Swapping residues in a minibinder against IRF3

The target was IRF3, with this sequence: GSHMGTPKPRILPWLVSQLDLGQLEGVAWVNKSRTRFRIPWKHGLRQDAQQEDFGIFQAWAEATGAYVPGRDKPDLPTWKRNFRSAMNRKEGLRLAEDRSKDPHDPHKIYEFVNSG

The starting binder was: QRLPFDLAEMEARVRRAMGPYAEGMIAMLREFVRRWERRGGPDPERAARILRRFLEDLPRYARLEEEDRQ

Here is the predicted structure of the unmutated complex.
């Protein structure tokens, strides 16, 4: 495989493959028909934000080349904003539940609304 | 513990389904296999179910890619 000259991934096929492979902690399908999924997601600025909070936001930034470990400094707010914007542009995808303020399990649930 | 799937064959299937966009998915597939092997992995049946689901979803990934290009 060539890592040079390959196109950047598009978010939905990338995301669905991530969900199917289950490589990111807490990022998972929540129903058997695989139309709803959860993403760990803490609301706002938190003093206890740590590396495990980076999750899919860092993964997407790396996949797109926006973040290169060792070259760039971690920037979780930018990664979250960019990921949210990419998701919001997708007409067949909606934010179904926002539980990002849950103190024990902060997350969001997204849903594919056009499965046909 | 060996996975019941041939990695080279799986990569070939991903390339056929995704064309120029296959490399990102192949990287994810290789990382899954690498992590499974390094940690002693979950039992082979669970790993096989995950990989089977991934392969079954290749048409879904391709449709999502095609929709984004239009």
């Amino acid at each position: 495989g060539s890592h040079m000259g390959t196109p950047k991934p598009r978010i939905l096929p990338w995301l669905v493959s991530q969900l199917d492979l289950g490589q990111l902690e807490g990022v998972a399908w929540v129903n058997k028909s695989r139309t709803r999924f959860r993403i760990p997601w803490k609301h706002g600025l938190r003093q206890d934000a740590q590396q495990e909070d980076f999750g899919i936001f860092q993964a997407w930034a790396e996949a797109t080349g926006a973040y290169v470990p060792g070259r760039d400094k971690p920037d979780l707010p930018t990664w979250k904003r960019n990921f949210r914007s990419a998701m919001n542009r997708k007409e067949g995808l909606r934010l179904a539940e926002d539980r990002s303020k849950d103190p024990h399990d902060p997350h969001k649930i997204y849903e594919f609304v056009n499965s046909g | 513990q060996r996975l019941p799937f041939d990695l080279a064959e799986m990569e070939a299937r991903v390339r056929r389904a995704m064309g120029p966009y296959a490399e990102g998915m192949i990287a994810m597939l290789r990382e899954f296999v690498r992590r499974w092997e390094r940690r002693g992995g979950p039992d082979p049946e669970r790993a096989a179910r995950i990989l089977r689901r991934f392969l079954e979803d290749l048409p879904r990934y391709a449709r999502l890619e095609e929709e984004d290009r239009q």

Every structure and binding outcome here came from computational prediction, and none was measured.

Trial 1. Met28Ala shortened a side chain in the binder's second helix that had rested against target Trp14 and Gln18. In the computational screen, the swap was predicted to strengthen binding, and it became the working design. The backbone of Ala28 hydrogen-bonded to target Gln23, replacing binder Arg35 there, and binder Asp68 gained a salt bridge to target Arg10. A smaller side chain probably let the helix settle more comfortably.

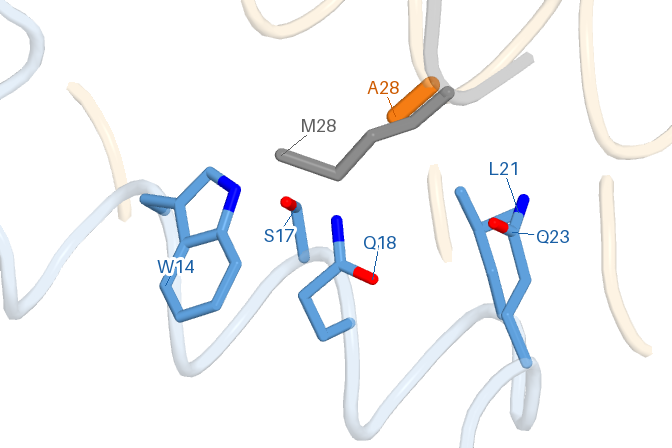
Met28Ala beside target Trp14, Gln18 and Gln23, with the old side chain gray, the new one orange and target residues blue. In every panel, a dashed line is a polar contact in that particular model; a bond that most other predictions lack is treated as absent in the text.

Trial 2. Val14Ile/Glu65Tyr changed a first-helix valine with no steady target contact and a third-helix glutamate that formed a salt bridge with target Arg10. The pair presumably made the binder inferior to the working design and was dropped. Ile14 stayed off the interface, while Tyr65 lay against target Arg10 and Pro13. Losing the charge pairing may have hurt, though the Ala28 hydrogen bond also disappeared.

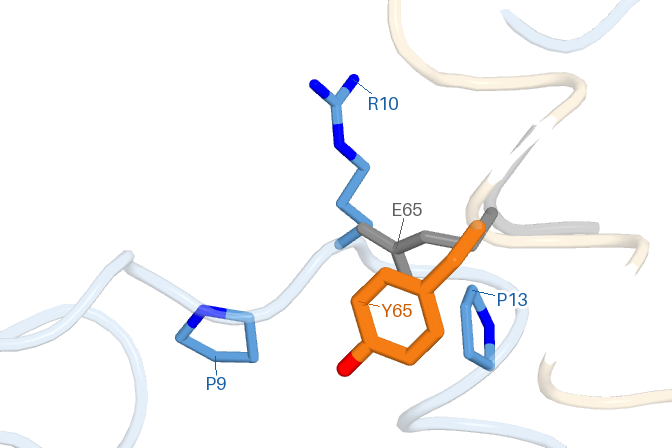
Glu65Tyr with target Pro9, Arg10 and Pro13.

Trial 3. Ile50Lys/Tyr61His altered the third helix, where Ile50 had touched target Leu21, and Tyr61 had covered target Val16 and Ser17 while hydrogen-bonding to Asp20. Predicted binding was greatly diminished. Lys50 only grazed the target, and His61 traded the Asp20 bond for one to the target's Pro13 backbone. A charged lysine seemed a poor neighbor for a leucine, but either swap could have been responsible.

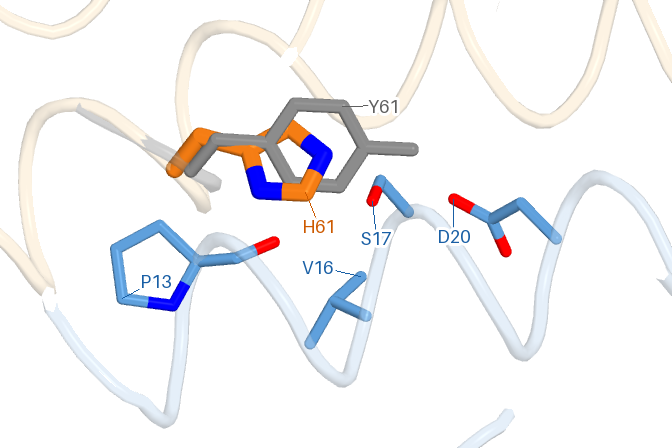
Tyr61His with target Pro13, Val16, Ser17 and Asp20.

Trial 4. Asp6Ser/Asp57Ser replaced a loop aspartate with no steady target contact and a third-helix aspartate that paired with target Arg34 but also sat against target Asp20. This variant was a better predicted binder and became the working design. Ser6 remained off the interface, and Ser57 hydrogen-bonded to Arg34. Serine plausibly relieved the repulsion from Asp20 while staying small and polar, although neither swap was tested alone.

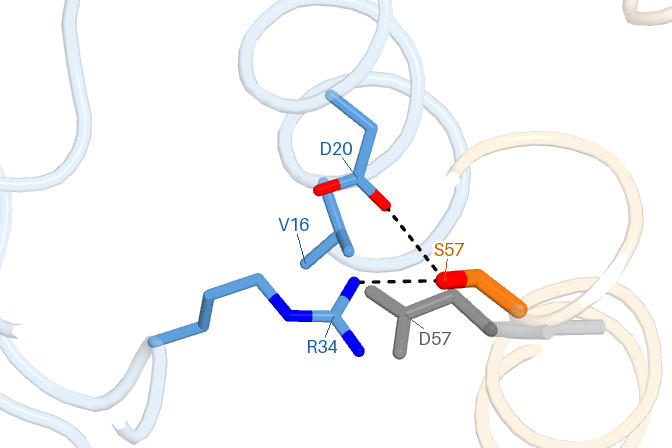
Asp57Ser with target Val16, Asp20 and Arg34.

Trial 5. Val33Ile enlarged a second-helix residue that had no lasting contact with the target. I'd call it neutral for predicted binding, and the working design kept valine. Ile33 did not engage the target either, so the extra methylene apparently had little to act on.

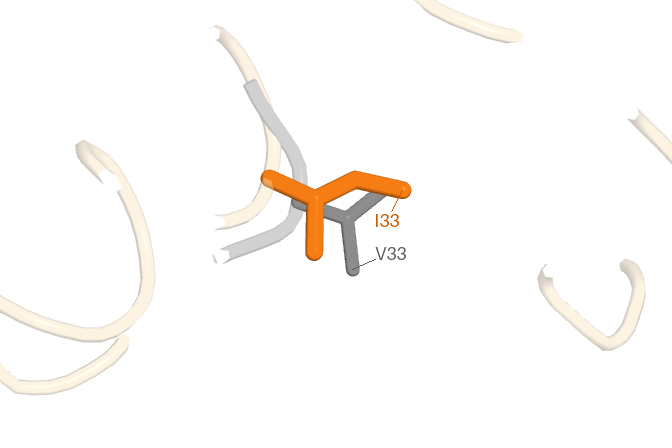
Val33Ile, with no target residue close enough to be drawn.

Trial 6. Phe54Met/Glu65Tyr changed a third-helix ring resting on target Ser17 and Leu21, along with the glutamate now lying against target Arg10 and Pro13. In the modelled complex, the variant bound far less favorably than the working design. Met54 reached only Leu21, Tyr65 kept the glutamate's neighbors, and binder Leu64 lost touch with target Leu12. A flexible methionine probably covered the target helix less well than a flat ring, though Tyr65 may have shared the blame.

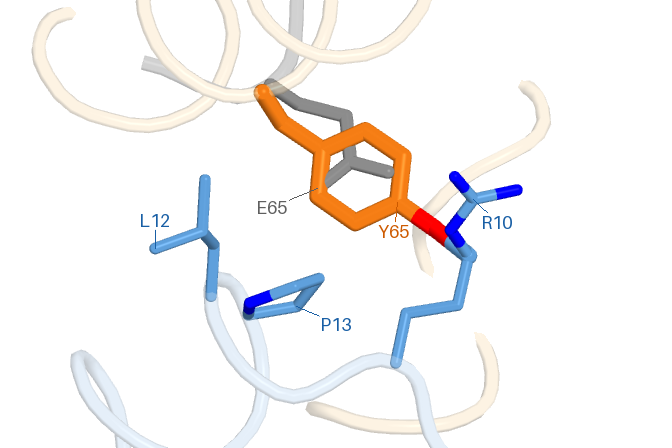
Glu65Tyr with target Arg10, Leu12 and Pro13, with the old binder laid onto the new pose.

Trial 7. Leu51Phe/Leu64Tyr put rings on the third helix, where Leu51 had just brushed target Leu21 and Leu64 had nestled against target Leu12, Pro13 and Val16. The pair was predicted to weaken binding sharply. Phe51 still hardly met the target, while Tyr64 kept the leucine's partners and added target Phe112. Binder Tyr21 came away from target Pro7. The added bulk may have disturbed the fit or the binder's own packing.

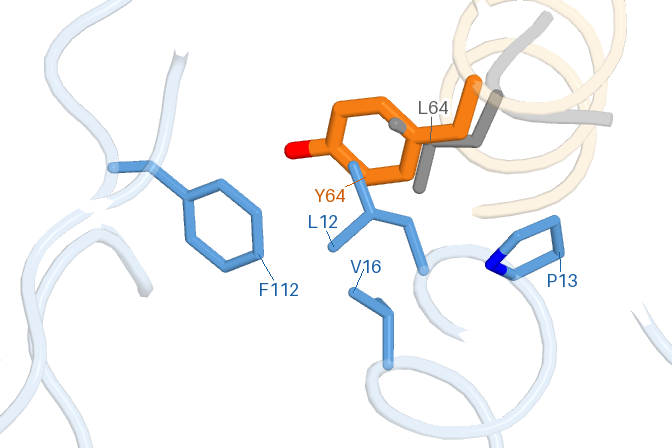
Leu64Tyr with target Leu12, Pro13, Val16 and Phe112.

Trial 8. Glu65Asp shortened the acidic side chain lying against target Arg10 and Pro13. This presumably left the binder inferior to the working design. Asp65 touched Pro13 but no longer Arg10. Since the charge was unchanged and this was the only swap, reach appeared to matter here.

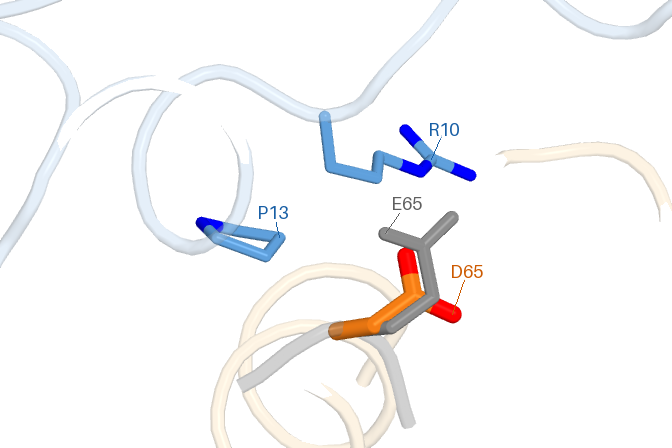
Glu65Asp with target Arg10 and Pro13.

Trial 9. Glu23Arg/Ser57Val changed a second-helix glutamate touching target Thr6 and the serine bonded to target Arg34. Modelled binding was heavily diminished. Arg23 merely skimmed target Thr6 and Pro7, and Val57 barely reached target Asp20. Valine cannot hydrogen-bond through its side chain, which likely suited this charged spot badly, but the charge reversal at 23 may also have counted.

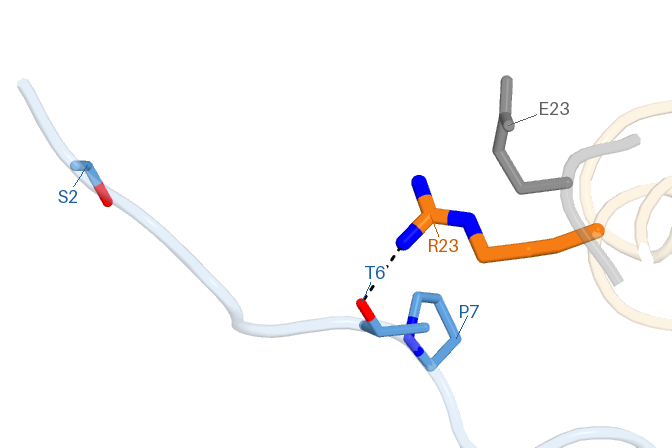
Glu23Arg with target Ser2, Thr6 and Pro7.

Trial 10. Phe32Tyr/Leu64Ser altered a second-helix ring against target Leu21 and Gln23, and the leucine on target Leu12, Pro13 and Val16. The variant was a much worse predicted binder than the working design. The prediction could not place it reliably, so its new contacts were unknown. My guess is that serine gave up too much hydrophobic surface, though the hydroxyl on Tyr32 could also have interfered.

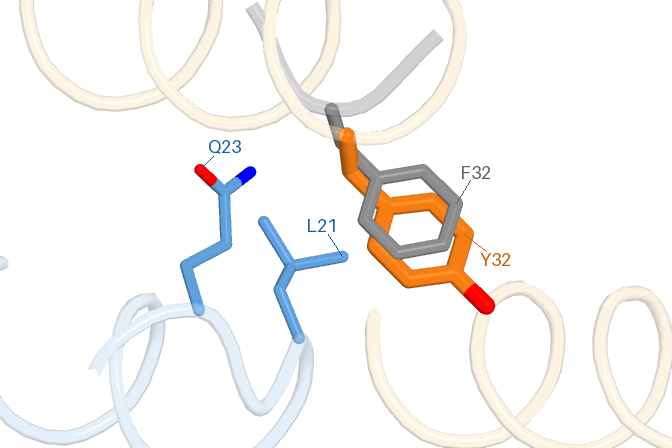
Phe32Tyr with target Leu21 and Gln23.

Trial 11. Phe32Thr/Asp68Gln replaced the same ring on target Leu21 and Gln23, plus a third-helix aspartate with salt bridges to target Arg10 and Lys90. I'd call the pair a loser for predicted binding. Thr32 hydrogen-bonded to Gln23 but left Leu21. Gln68 hydrogen-bonded to Lys90 and touched target Arg10 and Leu12. The new bonds apparently did not repay the lost hydrophobic cover and charge pairing together.

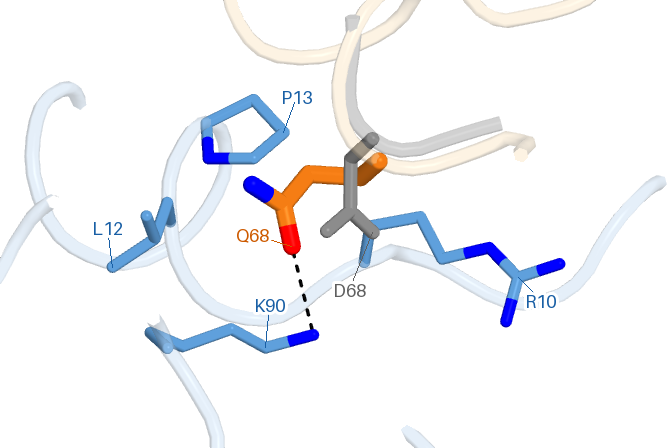
Asp68Gln with target Arg10, Leu12, Pro13 and Lys90.

Trial 12. Glu23Arg/Phe54Tyr changed the glutamate at target Thr6 and the ring over target Ser17 and Leu21. In the computed complex, the variant bound less favorably than the working design. Arg23 gained a hydrogen bond to Thr6, and Tyr54 kept the same partners, so the contacts did not explain the decline.

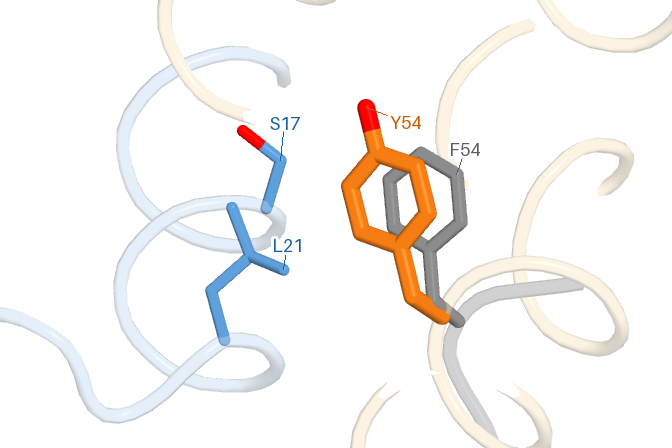
Phe54Tyr with target Ser17 and Leu21.

Trial 13. Leu51Ile/Ser57Arg replaced the leucine grazing target Leu21 and the serine bonded to target Arg34. The screen predicted a large drop in binding. Ile51 made no steady contact, while Arg57 formed a salt bridge with target Asp20 and gave up the Arg34 bond. A long positive side chain may have been unwelcome near Arg34 and the binder's own Arg53 and Arg60, though Ile51 could not be excluded.

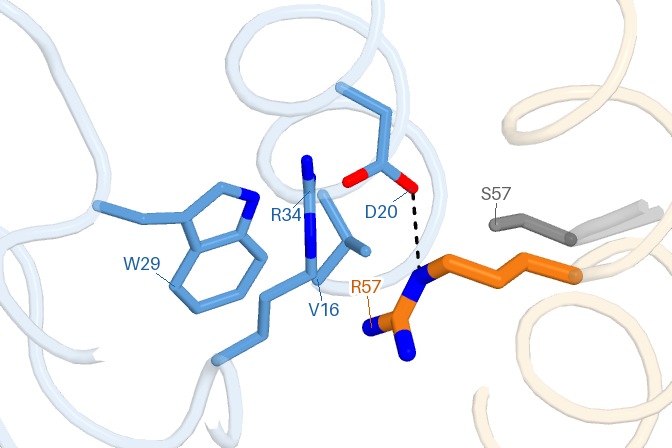
Ser57Arg with target Val16, Asp20, Trp29 and Arg34.

Trial 14. Ile50Asn/Asp68Tyr changed the isoleucine on target Leu21 and the aspartate paired with target Arg10 and Lys90. The result was presumably on par with the working design, which stayed as it was. Asn50 made only glancing contact. Tyr68 lay against target Glu91 and Gly92, with a backbone hydrogen bond to Lys90. Either the old contacts were dispensable or the new ones made up for them.

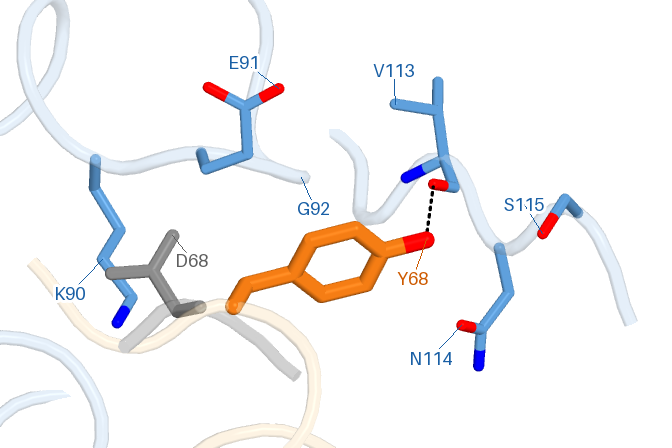
Asp68Tyr with target Lys90, Glu91 and Gly92, with the old binder laid onto the new pose.

Trial 15. Phe32Trp/Arg60Asp altered the ring on target Leu21 and Gln23, and a third-helix arginine that touched target Val16 and hydrogen-bonded to the backbone of target Arg34. Predicted binding fell steeply. Trp32 kept its neighbors and added a bond to the Leu21 backbone, whereas Asp60 scarcely reached Arg34. Arginine's length and backbone bond probably outweighed the like charge nearby, although tryptophan's bulk was another possible cost.

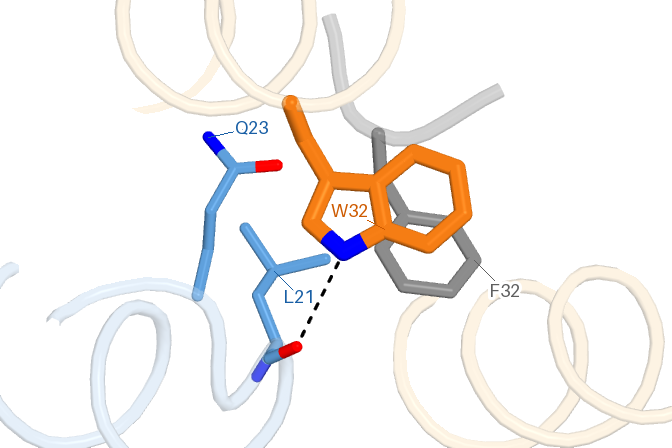
Phe32Trp with target Leu21 and Gln23.

Trial 16. Phe32Met/Phe54Tyr changed both rings flanking target Leu21, the first also touching target Gln23 and the second target Ser17. This variant was a worse predicted binder than the working design. Both new residues kept the old partners, leaving no obvious explanation. Tyr54 had now appeared in two weakened variants, which hinted that its hydroxyl fitted poorly.

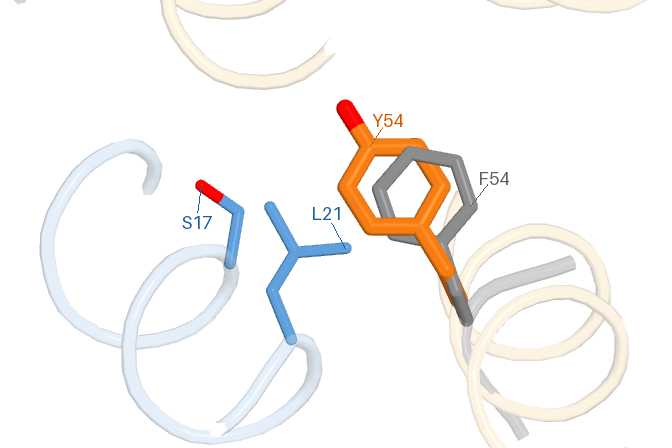
Phe54Tyr with target Ser17 and Leu21.

Trial 17. Glu23Gln/Tyr61Met replaced the glutamate at target Thr6 and the tyrosine that lay on target Val16 and Ser17 and bonded to Asp20. I'd call this neutral for predicted binding, and it was not kept. Gln23 still touched Thr6, while Met61 spread over target Pro13, Val16 and Ser17. Hydrophobic packing seemed able to stand in for the Asp20 bond, so losing that bond probably did not explain trial 3 alone.

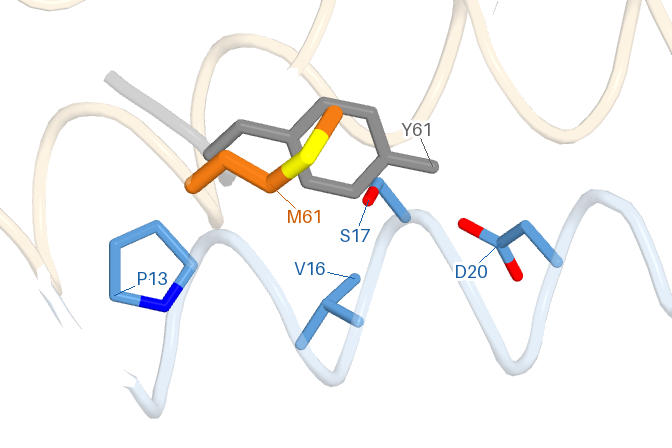
Tyr61Met with target Pro13, Val16, Ser17 and Asp20.

Trial 18. Ala28Pro/Glu66Arg changed the alanine whose backbone bonded to target Gln23 and a third-helix glutamate with no steady target contact. In the modelled complex, the variant bound more favorably, and it became the working design. The binder shifted, bringing Pro28 onto target Ser17, Met18 onto target Pro13, Tyr21 onto target Arg10 and Phe54 onto target Asp20. Arg66 stayed off the interface. Compact, rigid proline may have reshaped the second helix usefully, but an indirect effect of Arg66 was also possible.

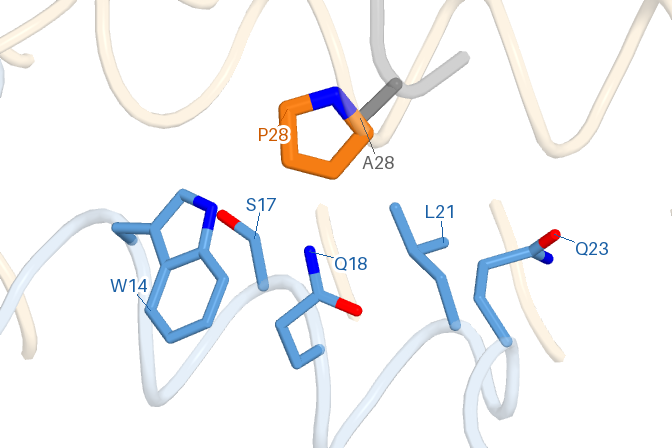
Ala28Pro with target Trp14, Ser17, Gln18, Leu21 and Gln23.

Trial 19. Arg35Ala/Ser57His replaced a second-helix arginine that just brushed target Gln23 and the serine bonded to target Arg34. The pair was predicted to weaken binding greatly and was dropped. Ala35 made no steady contact, and His57 hydrogen-bonded to target Asp20 in place of Arg34. The newly gained contacts of binder Met18, Pro28 and Phe54 vanished, suggesting that the larger histidine pushed the binder out of its improved seating, though Ala35 may have contributed.

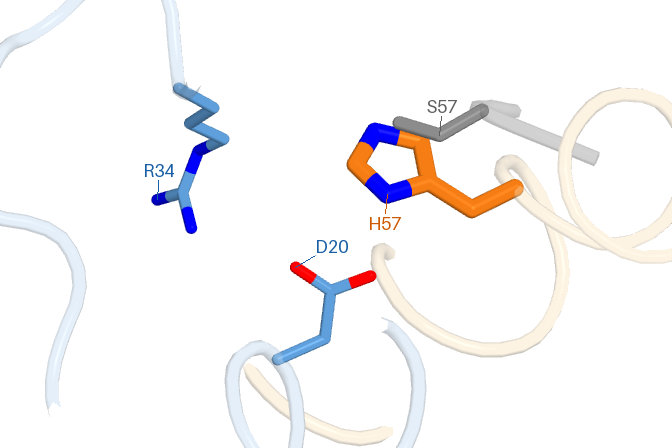
Ser57His with target Asp20 and Arg34.

The best design came from trial 18 and carried Asp6Ser/Met28Pro/Asp57Ser/Glu66Arg relative to the start. It was predicted to bind far better than the starting binder, with a confidently modelled interface.

Its sequence was: QRLPFSLAEMEARVRRAMGPYAEGMIAPLREFVRRWERRGGPDPERAARILRRFLESLPRYARLEREDRQ

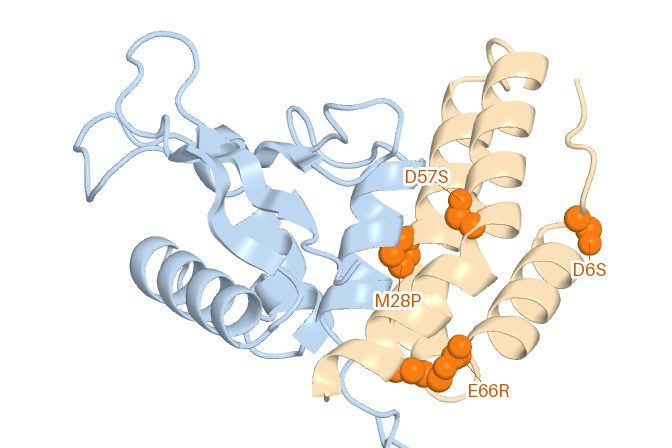
The final complex, with the target pale blue, the binder pale orange and side chains that differ from the start as orange spheres.

The predictions favor hydrophobic cover along the target helix from Leu12 to Leu21. Binder Phe32 and Phe54 met target Leu21, Met18 and Met25 met target Pro13, and Tyr61 met target Val16, with Leu64 finishing against target Phe112. Phenylalanine at 32 and 54 and leucine at 64 look safest, since every variant replacing them fared worse, though always with a second swap. Position 28 appears to want a compact residue such as alanine or proline. Methionine at 61, asparagine at 50 and tyrosine at 68 were tolerated in the pairs tried.

Around target Asp20 and Arg34, the predictions favor a small, neutral hydrogen-bonding residue at binder position 57 and a long arginine at 60. Near target Arg10, they favor glutamate's reach at 65, with Asp68 pairing with target Lys90. They argue against bulky or hydrophobic residues at 57, aspartate at 60 or 65, and accepting a swap merely because it adds a hydrogen bond or salt bridge.